Mutations in a nanobody designed against a copper-transporting ATPase

The target was a small portion, possibly a single domain, of a copper-transporting ATPase, a pump that moves copper across membranes.

Target sequence: MSERTLQVNGMTCEGCEASVSRILAAINGVEEVRASAPAGTVTVELSEDVPDEMLRAAVEGAGFSVAGD

Starting nanobody sequence: QVQLVESGGGLVQAGGSLRLSCAASGRTEHIFAMGWFRQAPGKEREFVAAIDSIRGSTYYADSVKGRFTISRDNAKNTVYLQMNSLKPEDTAVYYCAASTHYSRRLYLEERYDYWGQGTQVTVSS

Structure prediction before any mutation:
């Protein structure tokens, strides 16, 4: 299993951690999601090779931005 | 902080039924799953059942499938374990647990961040 951490902007609301966790959990291969609004991070544990672009698109689809680059 | 309070344990004859309840209070908006574990005297604590709050998926140990049902009352942040066809081997302290992150491996006790005090279930022959 591999681990990825995304830097996520815009998690300023109550329930933002739950929202981003729900959309990432729908992705095949995502086994665990840990979102921290204070840290501005989302960490996922993956059971297979999930493209970074798929993870970013999911976070952006939830209404947050991923610090690029 | 999340507090978990179990209730519903007791003494029951084999073949009988009990319903356990676990009420969550505190910062419950961060709970993504709740589950039940049990520990018989002299044995390791083992997984019984879990339910996640994202999809409502339920998980059961093989030893209880078909006899136990986990359910959740979203309005009360309460999880129930309906235990039917009880056997003496079900005698144990039953612990409620809660996870504050999403996981598909809810049978692993290290995935749970909060634990209740436990409630005794005793099944006599």
């Amino acid at each position: 299993m591999s681990e990825r951490t995304l830097q996520v902007n815009g998690m300023t609301c109550e329930g933002c951690e739950a929202s981003v966790s729900r959309i990432l959990a729908a992705i095949n291969g995502v086994e665990e999601v840990r979102a921290s609004a204070p840290a501005g991070t989302v960490t996922v544990e993956l059971s297979e090779d999930v493209p970074d672009e798929m993870l970013r698109a999911a976070v952006e689809g939830a209404g947050f931005s991923v610090a690029g680059d | 902080q999340v507090q978990l309070v179990e209730s519903g344990g007791g003494l029951v004859q084999a073949g009988g039924s009990l319903r356990l309840s676990c009420a969550a209070s505190g910062r419950t908006e961060h709970i993504f799953a709740m589950g039940w574990f049990r520990q018989a005297p002299g044995k390791e604590r083992e997984f019984v059942a879990a339910i996640d709050s994202i999809r409502g998926s339920t998980y059961y140990a093989d030893s209880v499938k078909g006899r136990f049902t986990i359910s959740r009352d979203n309005a009360k942040n309460t999880v129930y374990l309906q235990m039917n066809s009880l056997k003496p081997e079900d005698t144990a302290v039953y612990y409620c647990a809660a996870s504050t992150h999403y996981s598909r491996r809810l049978y692993l006790e290290e995935r749970y961040d909060y634990w209740g005090q436990g409630t005794q279930v005793t099944v006599s022959s």

The site comprised a target helix running from E14 to A26, the following loop, and strand residues E31 to R34 and E45. Nanobody numbering was sequential and followed no antibody scheme. Nothing was measured in the laboratory: all structures and binding outcomes were computed. Each mutant was made from the best design so far, called the current lead, and compared with it. Mutations always refer to the nanobody.

The first mutant combined R104D and R111N in CDR3. R104 had hydrogen-bonded to the backbone of target A25, V30 and E31, and R111 had formed a salt bridge with target E32. With these mutations in place, the nanobody was predicted to bind worse. It could not be placed reliably, perhaps because two positive charges were removed and a negative one added beside an acidic strand.

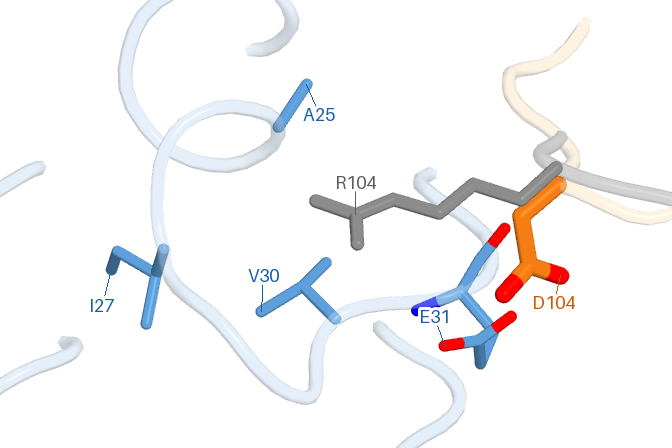
R104D, overlaid on the earlier pose, near target A25, V30 and E31, with the old side chain gray, the new one orange and target residues blue. Each close-up shows one of several predicted models, with close polar atoms joined by dashes; the description keeps to bonds found in a majority of the models.

S103M, R104L and R105P altered the same loop. Besides the R104 contacts, S103 had hydrogen-bonded to target E32, and R105 had formed salt bridges with target E32 and E45. The modelled interface bound worse. Its geometry was uncertain, but none of the new side chains could supply those polar bonds.

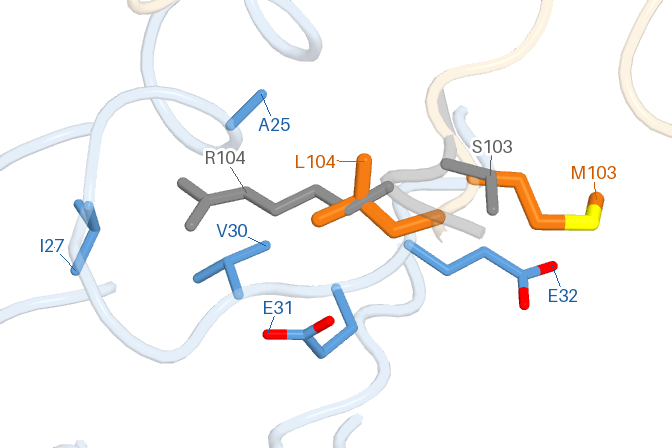
R104L and S103M near target A25, V30, E31 and E32.

H101D and Y102L came next. H101 had contacted target E32 and R34, while Y102 had rested against target A25 and E31 to V33, pairing its backbone with V33. Predicted binding weakened. No dependable pose emerged; leucine may have covered less of this surface than the aromatic ring.

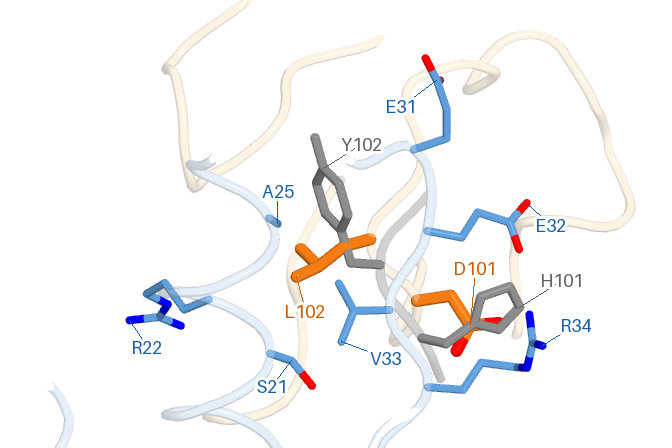
Y102L and H101D near target A25 and E31 to R34.

R104T and R111K revisited the arginines facing target E31 and E32. Of the current lead and this mutant, the better predicted binder was the mutant, and both mutations were carried forward. T104 kept the backbone pairing with E31 and added a side-chain hydrogen bond, while K111 preserved the E32 salt bridge. Nanobody R27 gained a salt bridge with target E14, and I54 and R55 reached target A25, although H101 lost its bond to E32. A small hydroxyl group plausibly suited the strand edge, but neither mutation was isolated.

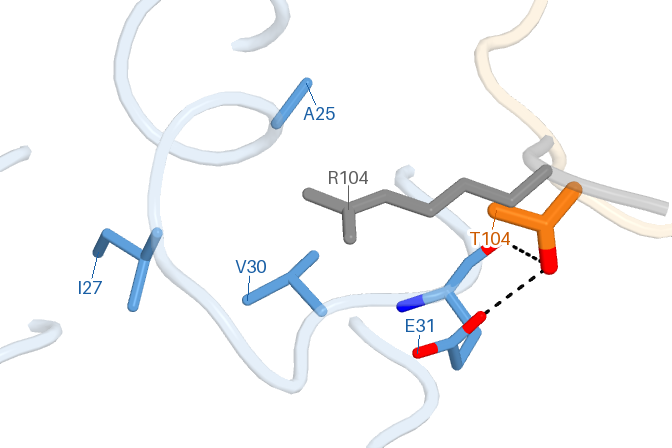
R104T near target A25, I27, V30 and E31.

I54D and T104D replaced a CDR2 residue lying against target R22 and A25 and the threonine bonded to target E31. According to the prediction, this mutant bound far worse than the current lead. Its placement was unresolved. Aspartate probably suited neither the nonpolar A25 nor the like-charged E31.

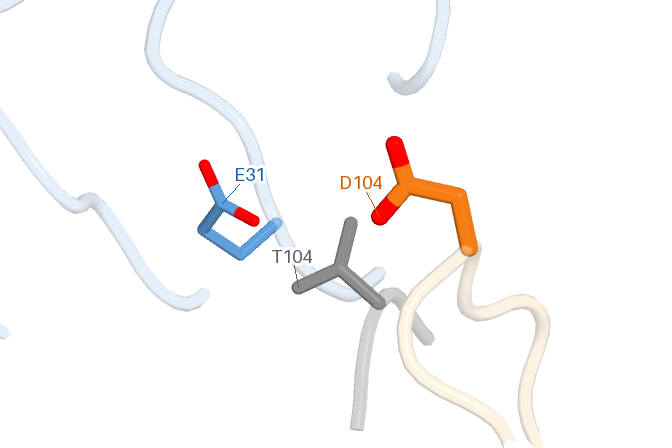
T104D beside target E31.

In the I54V, H101Q and Y107P mutant, I54 had contacted target R22 and A25, H101 had only grazed target V33 and R34, and Y107 had lacked a steady partner. The mutations were expected to leave affinity about the same and were not retained. V54 kept only the A25 contact, Q101 hydrogen-bonded to target E32, and nanobody I31 and S53 bonded to R22. These extra bonds brought no evident net benefit.

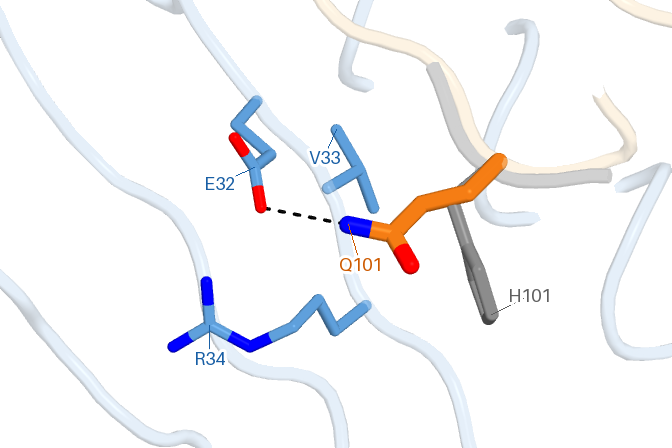
H101Q near target E32, V33 and R34.

R27Q, F32S and Y102K changed the salt-bridge partner of target E14, the ring against target A18, S21 and R22, and the tyrosine spanning helix and strand. With these substitutions, the nanobody was predicted to bind far worse. No convincing complex formed in the model, plausibly because both aromatic contacts were removed together.

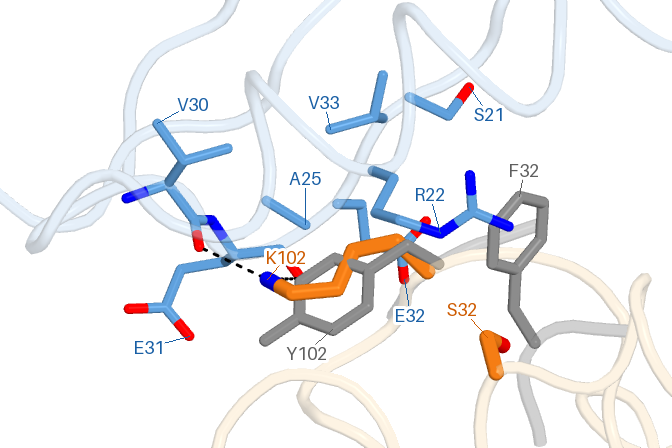
Y102K and F32S near target S21, R22, A25 and V30 to V33.

Y102R, T104G and R105A replaced residues that had paired with target V33 and E31 and formed salt bridges with target E32 and E45. The computed interface bound far worse. The pose was doubtful. A new positive charge apparently could not make up for the lost ring, hydroxyl and salt bridges, and glycine may have loosened the loop.

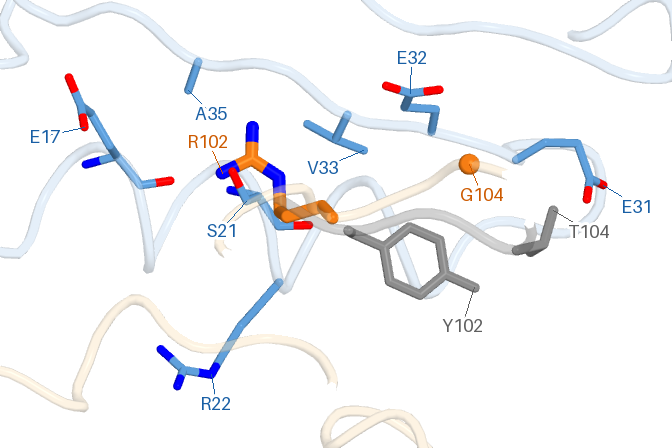
Y102R and T104G, overlaid on the earlier pose, near target S21, R22 and E31 to V33.

E29W, R55K and S99A spanned all three CDRs. E29 had sat close to the like-charged target E14, R55 had hydrogen-bonded to the backbone of target A25, and S99 had made no steady contact. Predicted binding improved, and this mutant became the current lead. W29 lay against E14, K55 only brushed A25, and A99 stayed out of contact. Relief of charge repulsion was a plausible explanation, though it was not tested alone.

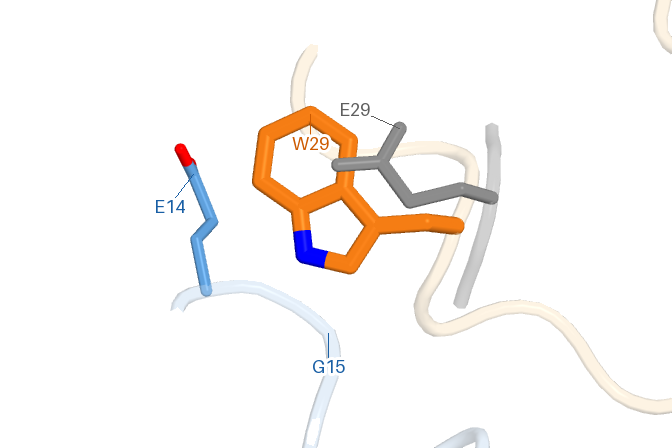
E29W near target E14 and G15.

R27N, F32L and Y102H followed. R27 had by then only skimmed target E14, F32 had covered target A18 and S21, and Y102 had retained its helix and strand contacts. Of the two designs, the current lead was the better predicted binder. N27 remained marginal, L32 shifted to target R22, and H102 kept the V33 backbone pairing but lost contact with target E31. The smaller side chains seemed to cover the site less fully.

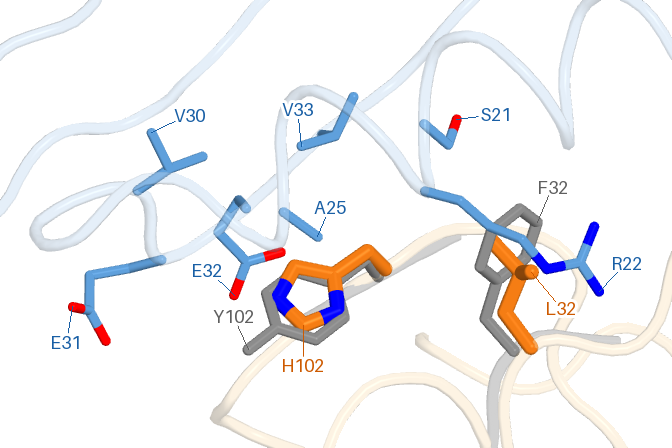
Y102H and F32L near target S21, R22, A25 and V30 to V33.

F32V, S53T and H101Y changed the ring over target A18 and S21, a serine at the fringe of target R22, and the histidine against target R34. According to the prediction, the mutant bound worse than the current lead. Y101 still contacted R34 and the T53 backbone bonded to R22, but V32 hardly reached A18. Lost coverage of the helix was a likely cost.

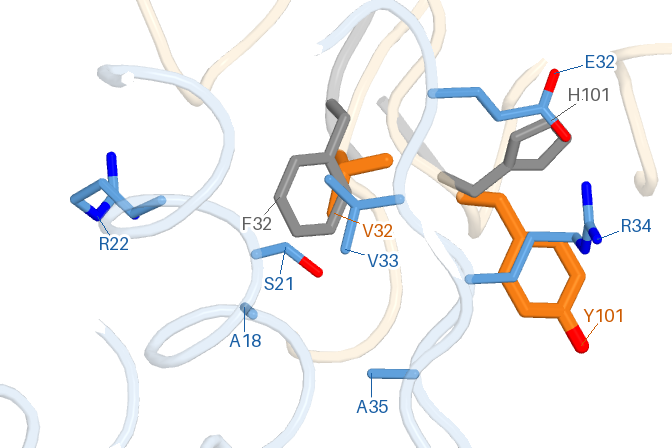
H101Y and F32V near target A18, S21, R22 and R34.

S53N, Y102S and T104I altered the serine near target R22 and the residues paired with target V33 and E31. They were expected to lower affinity greatly. No trustworthy pose was obtained. Serine lacked the ring's surface, and isoleucine, though branched like threonine, had no hydroxyl to offer E31.

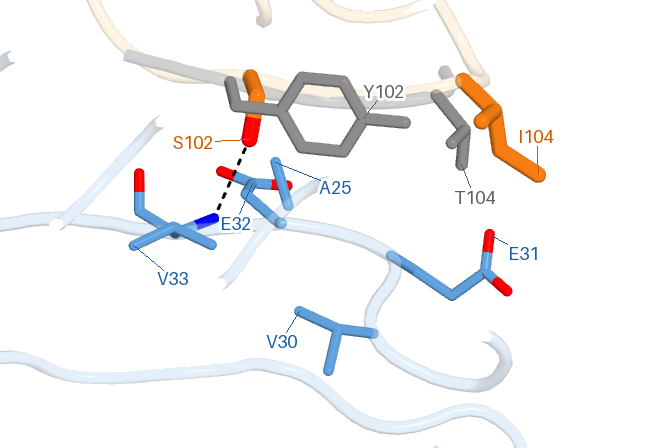
Y102S and T104I near target A25 and V30 to V33.

S53K and K55D replaced CDR2 residues that had only lightly touched target R22 and A25, respectively. With this pair in place, the nanobody was predicted to bind far worse. K53 sat close to the positively charged R22, and D55 had no steady contact. Repulsion probably contributed, suggesting that even a peripheral position could be costly.

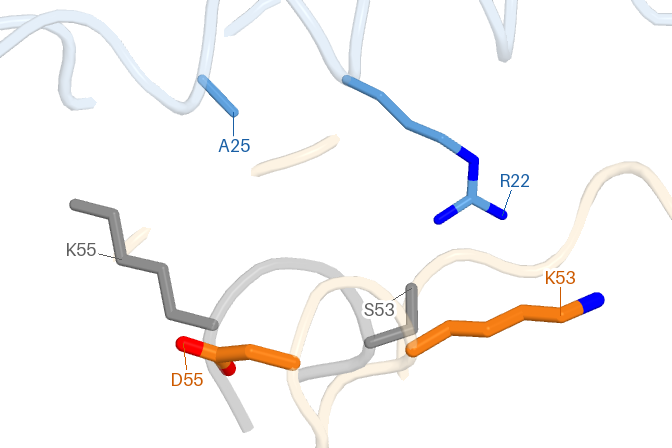
S53K and K55D near target R22 and A25.

F32I, Y102G and T104R changed the ring on the target helix, the ring between helix and strand, and the threonine at target E31. The modelled interface bound far worse. The nanobody's position could not be established. Because the starting design had accommodated R104, loss of the rings was the likelier cause.

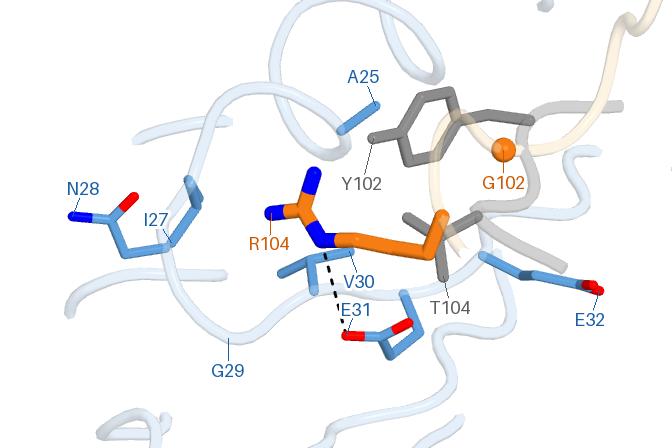
T104R and Y102G near target A25 and I27 to E32.

In the M34V, I54V and H101E mutant, M34 had lacked steady target contact, I54 had met target R22 and A25, and H101 had rested against target R34. Predicted binding strengthened, and the mutant became the current lead. Nanobody V34 made no steady contact, V54 kept A25, and E101 stayed against R34. The backbones of nanobody W29 and I31 bonded to R22, S103 bonded to target E32, and K111 no longer lay near the like-charged R34. Glutamate may have complemented R34, although no salt bridge was seen. I54V had also appeared in a neutral mutant, so its contribution was unclear.

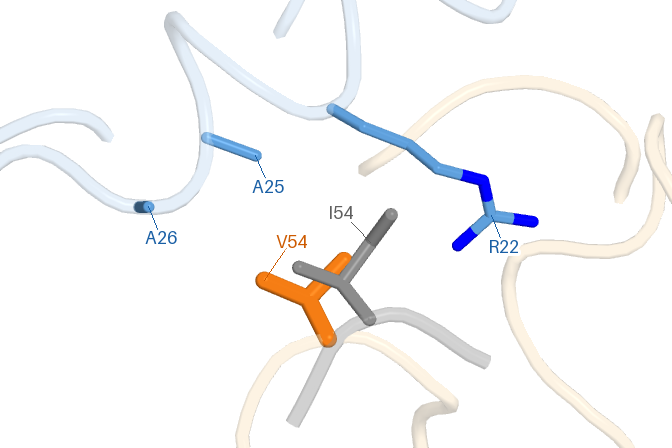
I54V near target R22, A25 and A26.

K55G, E101W and Y102V replaced a lysine skirting target A25 to N28, the glutamate against target R34, and the tyrosine paired with target V33. Between the two designs, the current lead was by far the better predicted binder. The mutant had no well-defined pose. Valine was probably too small to span helix and strand, though the other mutations may have contributed.

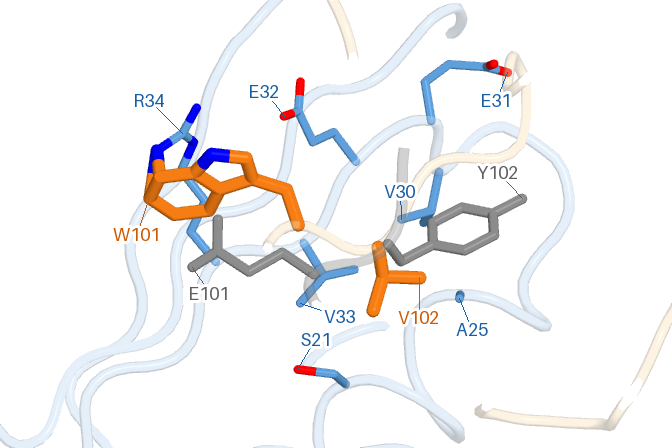
Y102V and E101W near target A25 and V30 to R34.

S53V, Y102L and S103I replaced the tyrosine along with serines that had hydrogen-bonded to target R22 and E32. According to the prediction, this mutant bound far worse than the current lead. Its docking was unreliable, consistent with the loss of both serine hydroxyls and the aromatic ring.

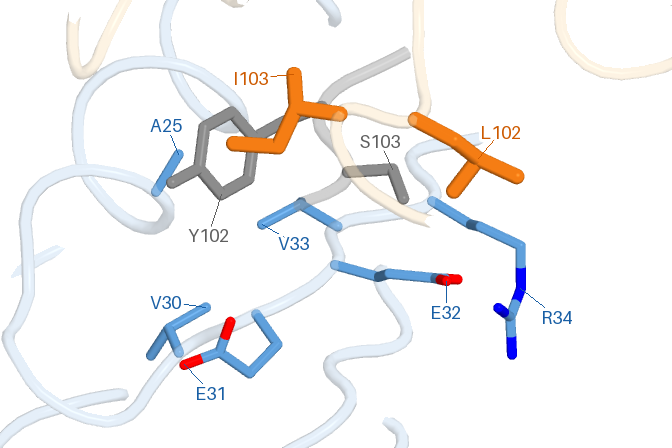
Y102L and S103I near target A25 and V30 to R34.

The best design overall carried E29W, M34V, I54V, R55K, S99A, H101E, R104T and R111K. It was predicted to bind far better than the starting nanobody, although its modelled interface was only moderately certain.

Final nanobody sequence: QVQLVESGGGLVQAGGSLRLSCAASGRTWHIFAVGWFRQAPGKEREFVAAIDSVKGSTYYADSVKGRFTISRDNAKNTVYLQMNSLKPEDTAVYYCAAATEYSTRLYLEEKYDYWGQGTQVTVSS

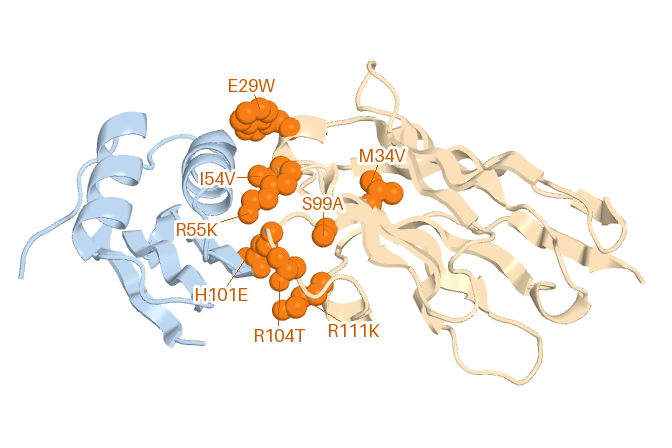
The final complex, with the target pale blue, the nanobody pale orange and side chains differing from the start as orange spheres.

The predictions favored a CDR3 paired backbone to backbone with target E31 and V33, with tyrosine at nanobody position 102 reaching across to target A25. They favored small hydroxyl side chains at 103 and 104 and positive charges at 105 and 111 for target E31, E32 and E45, while glutamate at 101 was accommodated beside target R34. Along the helix, they favored nanobody F32 over target A18 and S21, a small nonpolar residue at 54 against A25, serine at 53 near R22, and arginine at 27 with an uncharged residue at 29 near E14. They disfavored like charges beside target E14, R22 or E31, and every mutant lacking F32 or Y102 was predicted to bind worse. Because mutations always came in groups, these preferences for individual positions remained inferences.